Editing a minibinder against a gammaproteobacterial cytoplasmic protein

The target was a cytoplasmic protein from Gammaproteobacteria, or possibly one domain of it: MENVEKAHGHSANHRREIEKSEICGCFYCLSIFTPKEIVDWCDVYADEVGGLKYGHTAICPKCSIDSVLGSDSGYQITRDFLSQMNSRWF

The starting design was a minibinder of 69 residues: SRNEVKEIFLNVAETMPKGSEFGRDLQEILSEVKRAKTASELRRIYEAAAAKAKSEHGRRYFERLARKL

Modelled complex:
């Protein structure tokens, strides 16, 4: 059993981690994609410099669920691990 | 569009395990979503669902869907 409990903490407020990642995966729909494919973000904080609004949490480009892990988290972005995450959290 | 947001929800609801808190949140509004005829009806359904959601993923998901409408 991988650390699915701890890995969940890497699925929110993780924009910098996602942007450093080579590969990402969604633990709802099990899609694997690159950070550049991510077009939506949530957890926008209105106080950010420059008046620009950007989200801190990646949204899956396939299913729209906030369930994205990036490889920079240290967890393997594989179908097997994403499936274990799915079983625990969905 | 209204149809796009509705289709996204229906696809997710058909693949979600029904035993999870998220799955139950989706199932609770499925009939209402299918019957909704306008964007305003869908927005209200998703806003109400977000307020009642048992799961954090459900709450956040419904809020995003409502904002798209």
């Amino acid at each position: 059993m991988e650390n699915v409990e701890k890995a969940h903490g890497h699925s929110a407020n993780h924009r910098r981690e996602i942007e450093k990642s080579e590969i990402c995966g969604c633990f709802y729909c099990l899609s694997i994609f690159t950070p550049k494919e991510i077009v939506d973000w949530c957890d926008v904080y209105a106080d950010e410099v420059g008046g620009l609004k950007y989200g801190h949490t990646a949204i899956c480009p396939k299913c729209s669920i906030d369930s994205v892990l990036g490889s920079d988290s240290g967890y393997q972005i594989t179908r097997d691990f994403l499936s274990q995450m799915n079983s625990r959290w969905f | 569009s209204r149809n796009e947001v509705k289709e996204i929800f229906l696809n997710v609801a058909e693949t979600m395990p029904k035993g999870s808190e998220f799955g139950r949140d989706l199932q609770e509004i499925l009939s209402e979503v299918k019957r909704a005829k306008t964007a305003s009806e869908l927005r209200r359904i998703y806003e109400a669902a977000a307020a009642k959601a048992k799961s954090e993923h459900g709450r956040r998901y419904f809020e995003r869907l409502a904002r798209k409408l």

All structures and effects on binding described here were computed predictions, not measurements.

The first mutant changed the binder from H to M at position 57 and from K to R at position 68, and it ranked worse than the starting design. Both positions lay in helix 4. H57 had hydrogen-bonded to target H8 and D66 and rested against target F90, while K68 had formed a salt bridge with target D40. The mutant could not be placed reliably on the target. Arginine keeps the charge of lysine, whereas methionine lacks histidine's polar ring, so position 57 was the likelier cause.

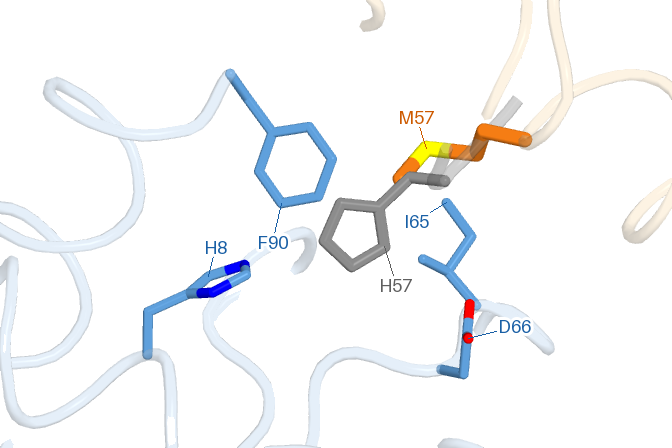
H to M at position 57 beside target H8, D66 and F90, with the old side chain gray, the new one orange and target residues blue. These views use one predicted model apiece and draw its polar contacts as dashes; the text follows the consensus of the predictions, so the two can differ.

Predicted affinity was also lower with M to W at position 16 and R to I at position 64. In the binder's loop, M16 had lain against target Y28 and bonded to it through its backbone. Binder R64 had touched target I59, hydrogen-bonded to the backbone of S64 and paired with D66. Isoleucine can supply neither polar interaction, but with two edits and no dependable model of the complex, the loss could not be assigned to either.

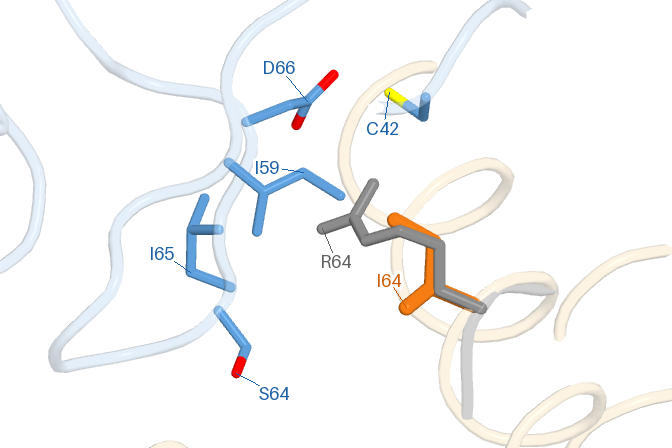
R to I at position 64, laid onto the earlier design's pose, near target I59, S64 and D66.

A single edit, R to H at position 60, ranked far worse. From helix 4, R60 had formed salt bridges with two target aspartates, D43 and D66. The mutant's placement was uncertain, but histidine is shorter and mostly uncharged, so it probably could not serve this acidic pair.

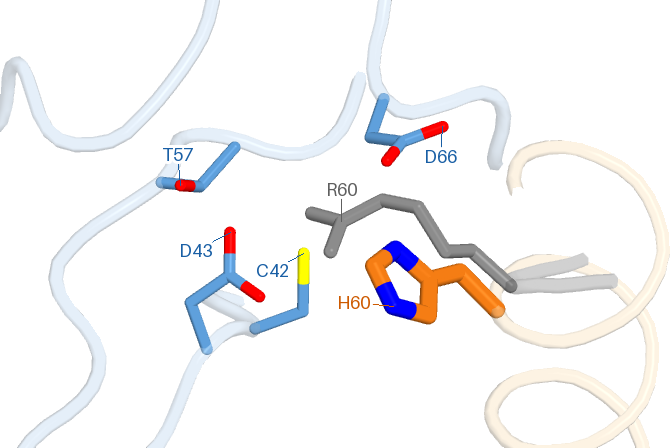
R to H at position 60, near target D43 and D66.

The next mutant combined K to Q at position 18 with Y to F at position 61. It ranked better and replaced the starting design as the current lead. Loop position 18 made no consistent contact with either side chain. In helix 4, Y61 had leaned on target S64 and I65, whereas F61 met only I65, which binder V12 now touched as well. Removing the hydroxyl may have suited this nonpolar spot, although the two edits were not tested apart.

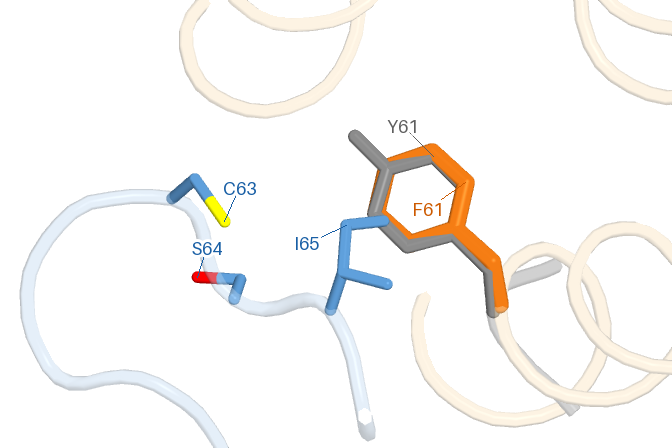
Y to F at position 61, beside target S64 and I65.

With R to E at position 60 and F to L at position 61, predicted affinity fell far below that of the current lead. No reliable bound arrangement emerged. Glutamate put a negative charge where arginine had paired with target D43 and D66, making repulsion a plausible cause. Leucine also removed the ring that had covered target I65, at a cost this mutant could not reveal.

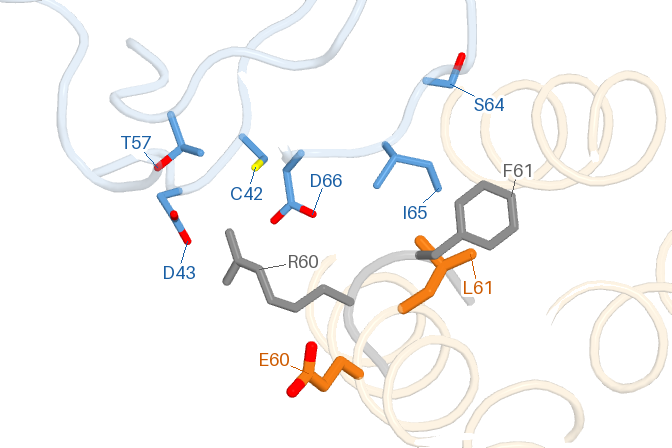
R to E at position 60 and F to L at position 61, with target D43, I65 and D66.

Changing H to S at position 57 gave a mutant that ranked far worse and had no well-defined position on the target. Serine can form hydrogen bonds, but it was probably too short to span target H8 and D66, and it offered no ring to target F90. Polarity alone seemed insufficient here.

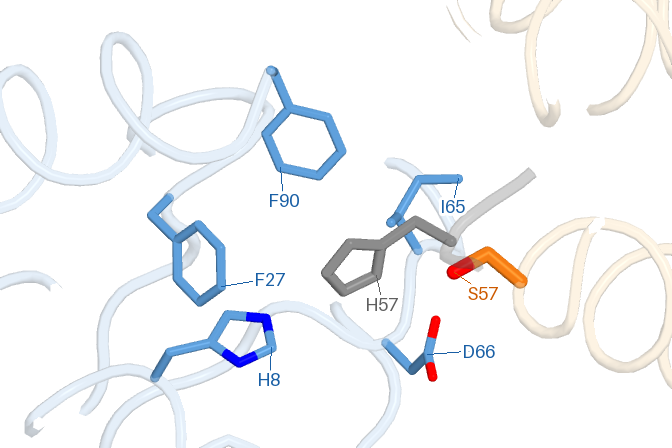
H to S at position 57, among target H8, F27, D66 and F90.

The edit R to N at position 60 lowered predicted affinity. Asparagine still touched target D66 and hydrogen-bonded to it, but both salt bridges were gone, as was the backbone bond from binder M16 to target Y28. A neutral amide apparently replaced only part of what the long, charged arginine had provided.

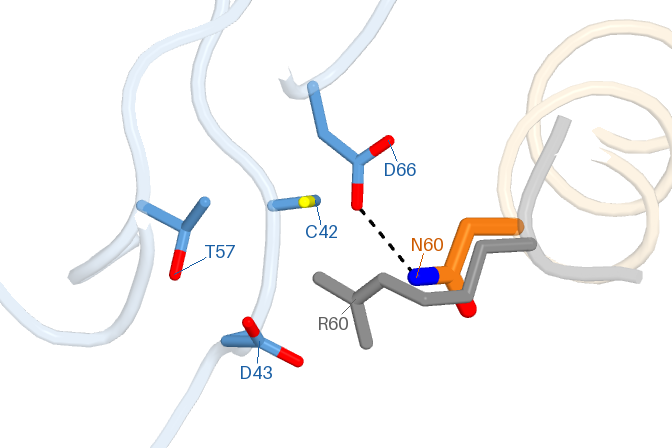
R to N at position 60, near target D43 and D66.

Together, V to A at position 12 and F to M at position 22 gave higher predicted affinity, and this mutant became the current lead. In helix 1, A12 gave up valine's contact with target I65 and made a backbone hydrogen bond to target Y28. In helix 2, M22 kept phenylalanine's contacts with target I65 and F90 and also reached Y28. Elsewhere, binder N11 bonded to the backbone of target K62, binder F61 touched target S64, and binder T15 met target C29 while losing a hydrogen bond to Y28. A smaller side chain and a more flexible one may have let the helices settle more closely, but the gain belonged to the pair.

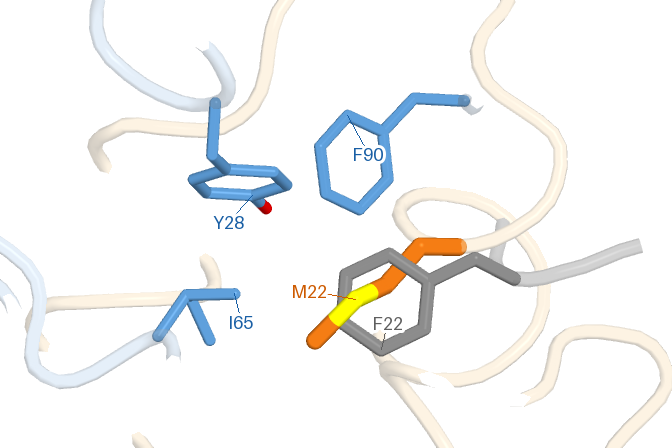
F to M at position 22, with target Y28, I65 and F90.

A mutant carrying F to W at position 61 and R to Q at position 64 ranked far worse. Binder F61 had sat against target S64 and I65, and binder R64 had lain along target C42 and I59 while bonding to the backbone of S64. Tryptophan may have been too bulky, or the shorter, neutral glutamine a poor substitute for arginine. The modelled complex was too uncertain to distinguish these explanations.

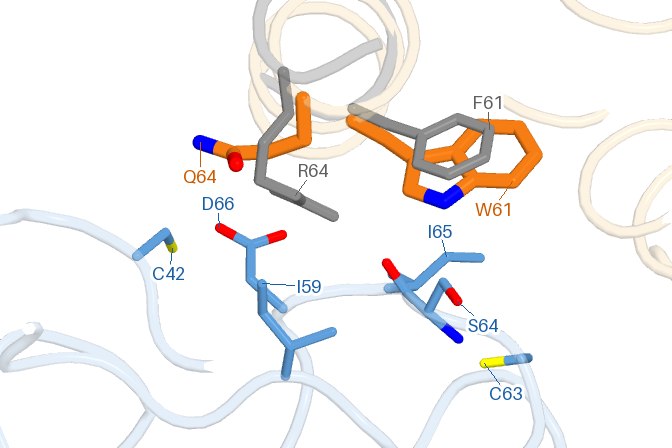
F to W at position 61 and R to Q at position 64, with target I59, S64, I65 and D66.

Predicted affinity was essentially unchanged by F to L at position 61 with K to Q at position 68, and the current lead was kept. L61 still touched target I65, but Q68 lost the salt bridge to target D40. Binder I8 gained a contact with target S64, while binder N11 and H57 each lost a bond to the target backbone. Unless the edits offset each other, leucine was tolerable at position 61 and the D40 bridge mattered little. This also pointed to glutamate as the main problem in the earlier mutant with E60 and L61.

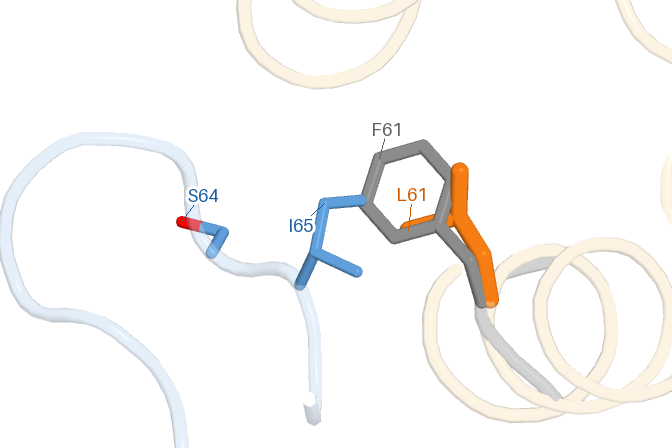
F to L at position 61, beside target S64 and I65.

The combination of A to L at position 12 and P to W at position 17 ranked worse. L12 pressed against target Y28 and I65 but lacked alanine's backbone bond. In the loop, P17 had contacted target Y28 and N86, whereas W17 only grazed F90. Binder R64 gained a salt bridge to target D66, but binder N11, T15 and S20 each lost a contact. Added bulk or the loss of proline's rigidity may have shifted helix 1 and the loop.

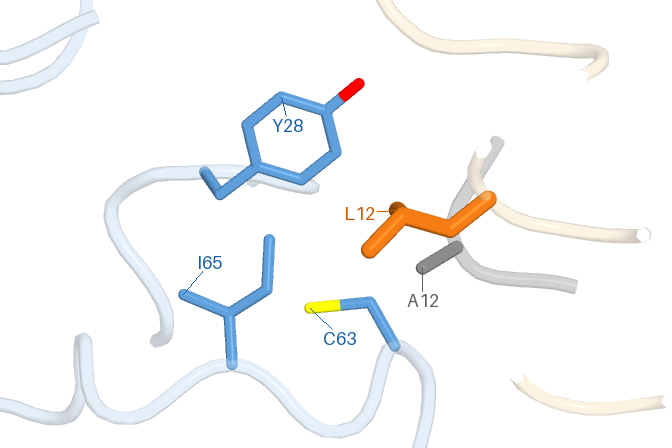
A to L at position 12, near target Y28, C63 and I65.

Lower predicted affinity followed from S to T at position 20 with E to L at position 21. T20 lay against target F90 much as serine had. At the start of helix 2, however, E21 had shared a backbone-to-backbone hydrogen bond with that residue, and L21 scarcely reached it. Since this bond involved no side chain, either edit might have disturbed it by reshaping the end of the loop.

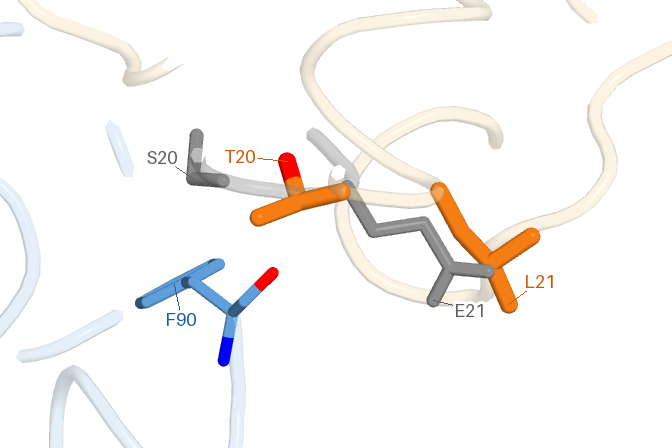
S to T at position 20 and E to L at position 21, beside target F90.

The mutant with H to Y at position 57 ranked better and was carried forward as the current lead. Tyrosine kept the hydrogen bond to target H8 and the packing against D66 and F90. It gave up histidine's hydrogen bonds to D66 but reached target F27, while binder R64 gained packing and a salt bridge with D66. As the only edit, it accounted for the improvement, probably because the longer aromatic side chain filled the space by the two phenylalanines while still offering a polar group.

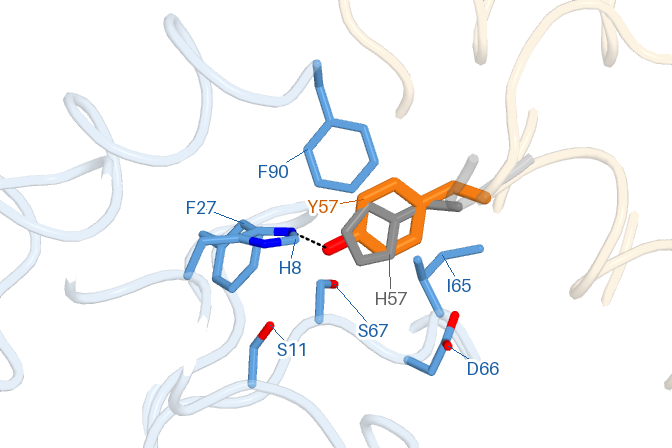
H to Y at position 57, among target H8, F27, D66 and F90.

Predicted affinity was far lower after A to W at position 12 and F to L at position 61. W12 contacted target Y28, C63 and I65 and bonded to the backbone of C63, while L61 only brushed target S64 and I65. Binder T15 lost its packing on target Y28 and C29, and binder M16 lost its backbone bond to Y28. Because L61 had been tolerated before, the likelier explanation was that tryptophan wedged its neighbours away from the target.

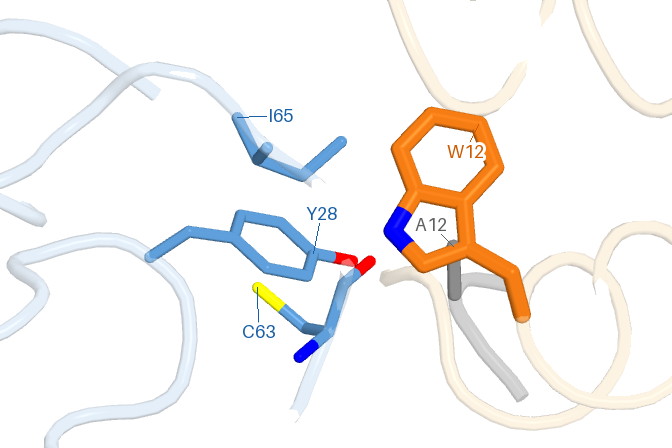
A to W at position 12, near target Y28, C63 and I65.

Pairing N to H at position 11 with A to V at position 12 also ranked far worse. H11 made no lasting contact in place of asparagine's bond to the backbone of target K62. V12 kept the backbone bond to target Y28 and touched I65, but binder T15 traded its packing on target Y28 and C29 for a hydrogen bond to Y28, and binder S20 left target F90. The lost asparagine, the larger valine or both could have been responsible.

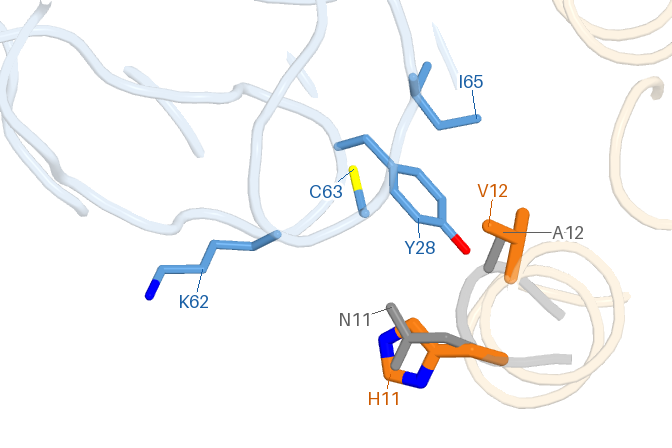
N to H at position 11 and A to V at position 12, with target Y28, K62 and I65.

On its own, E to I at position 21 lowered predicted affinity. Both residues made only glancing contact with target F90, so the contacts did not explain the result.

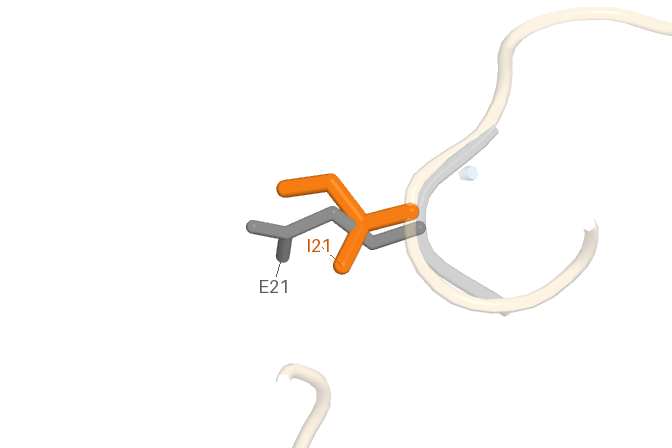
E to I at position 21, with no target residue close enough to be drawn.

Exchanging Y for W at position 57 produced a mutant that ranked far worse. Tryptophan touched target H8, F27, I65, D66, W89 and F90 and bonded to the backbone of D66. Yet the hydrogen bond to H8 disappeared, along with the packing of binder M16 on target Y28 and of binder R64 on target D66. The larger ring may have overfilled the site, so that its broader contact came at the expense of the overall fit.

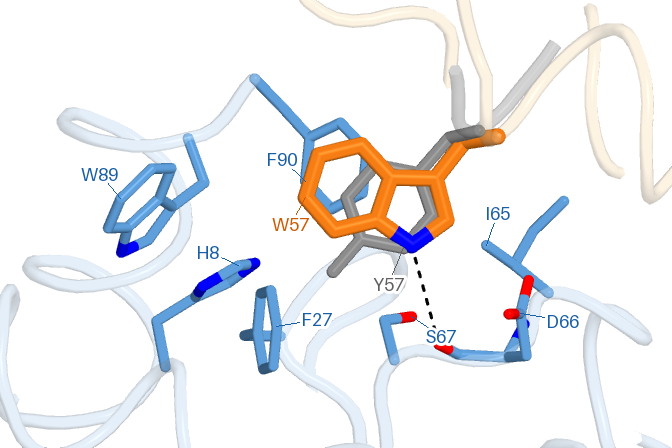
Y to W at position 57, among target H8, F27, D66, W89 and F90.

A mutant with R to I at position 2 and E to I at position 21 ranked worse. Position 2, in helix 1, had no stable contact before or after, and position 21 again only skimmed target F90. The contacts offered no explanation, although the result agreed with that for I21 alone.

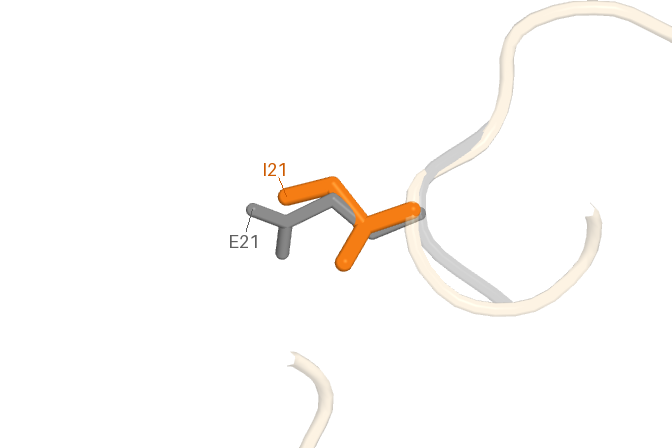
E to I at position 21, which had no target residue near enough to show.

The best design overall was the lead established by H to Y at position 57: SRNEVKEIFLNAAETMPQGSEMGRDLQEILSEVKRAKTASELRRIYEAAAAKAKSEYGRRFFERLARKL

It also carried V to A at position 12, K to Q at position 18, F to M at position 22 and Y to F at position 61. It ranked far better than the starting design, and its interface was predicted with confidence.

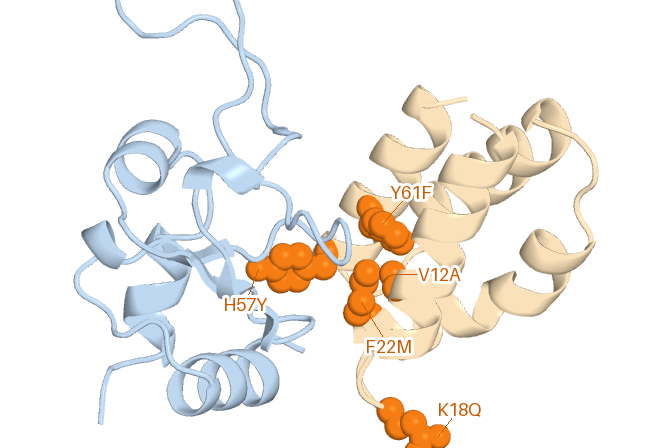
The final complex, with the target pale blue, the binder pale orange and side chains that differ from the start as orange spheres.

The predictions favored a binder whose helix 4 met both the acidic and the nonpolar parts of this target. Arginines at positions 60 and 64 served the acidic patch of target D43 and D66, and every mutant that replaced either ranked lower. Position 57 did best with tyrosine, which combined a hydrogen bond to target H8 with packing on F27 and F90. Position 61 suited a medium-sized nonpolar side chain such as phenylalanine against target I65, while the charge at position 68 appeared less important.

Across the rest of the interface, the favored binder had N11 bonded to the backbone of target K62, a small A12 alongside T15 and M16 at target Y28, S20 against target F90, and a flexible, nonpolar M22 against target I65 and F90. Most of those preferences rested on paired edits and were less certain. The predictions argued against giving up the positive charge at position 60, placing serine or tryptophan at position 57, adding bulk at position 12, or replacing binder E21 with a branched nonpolar residue.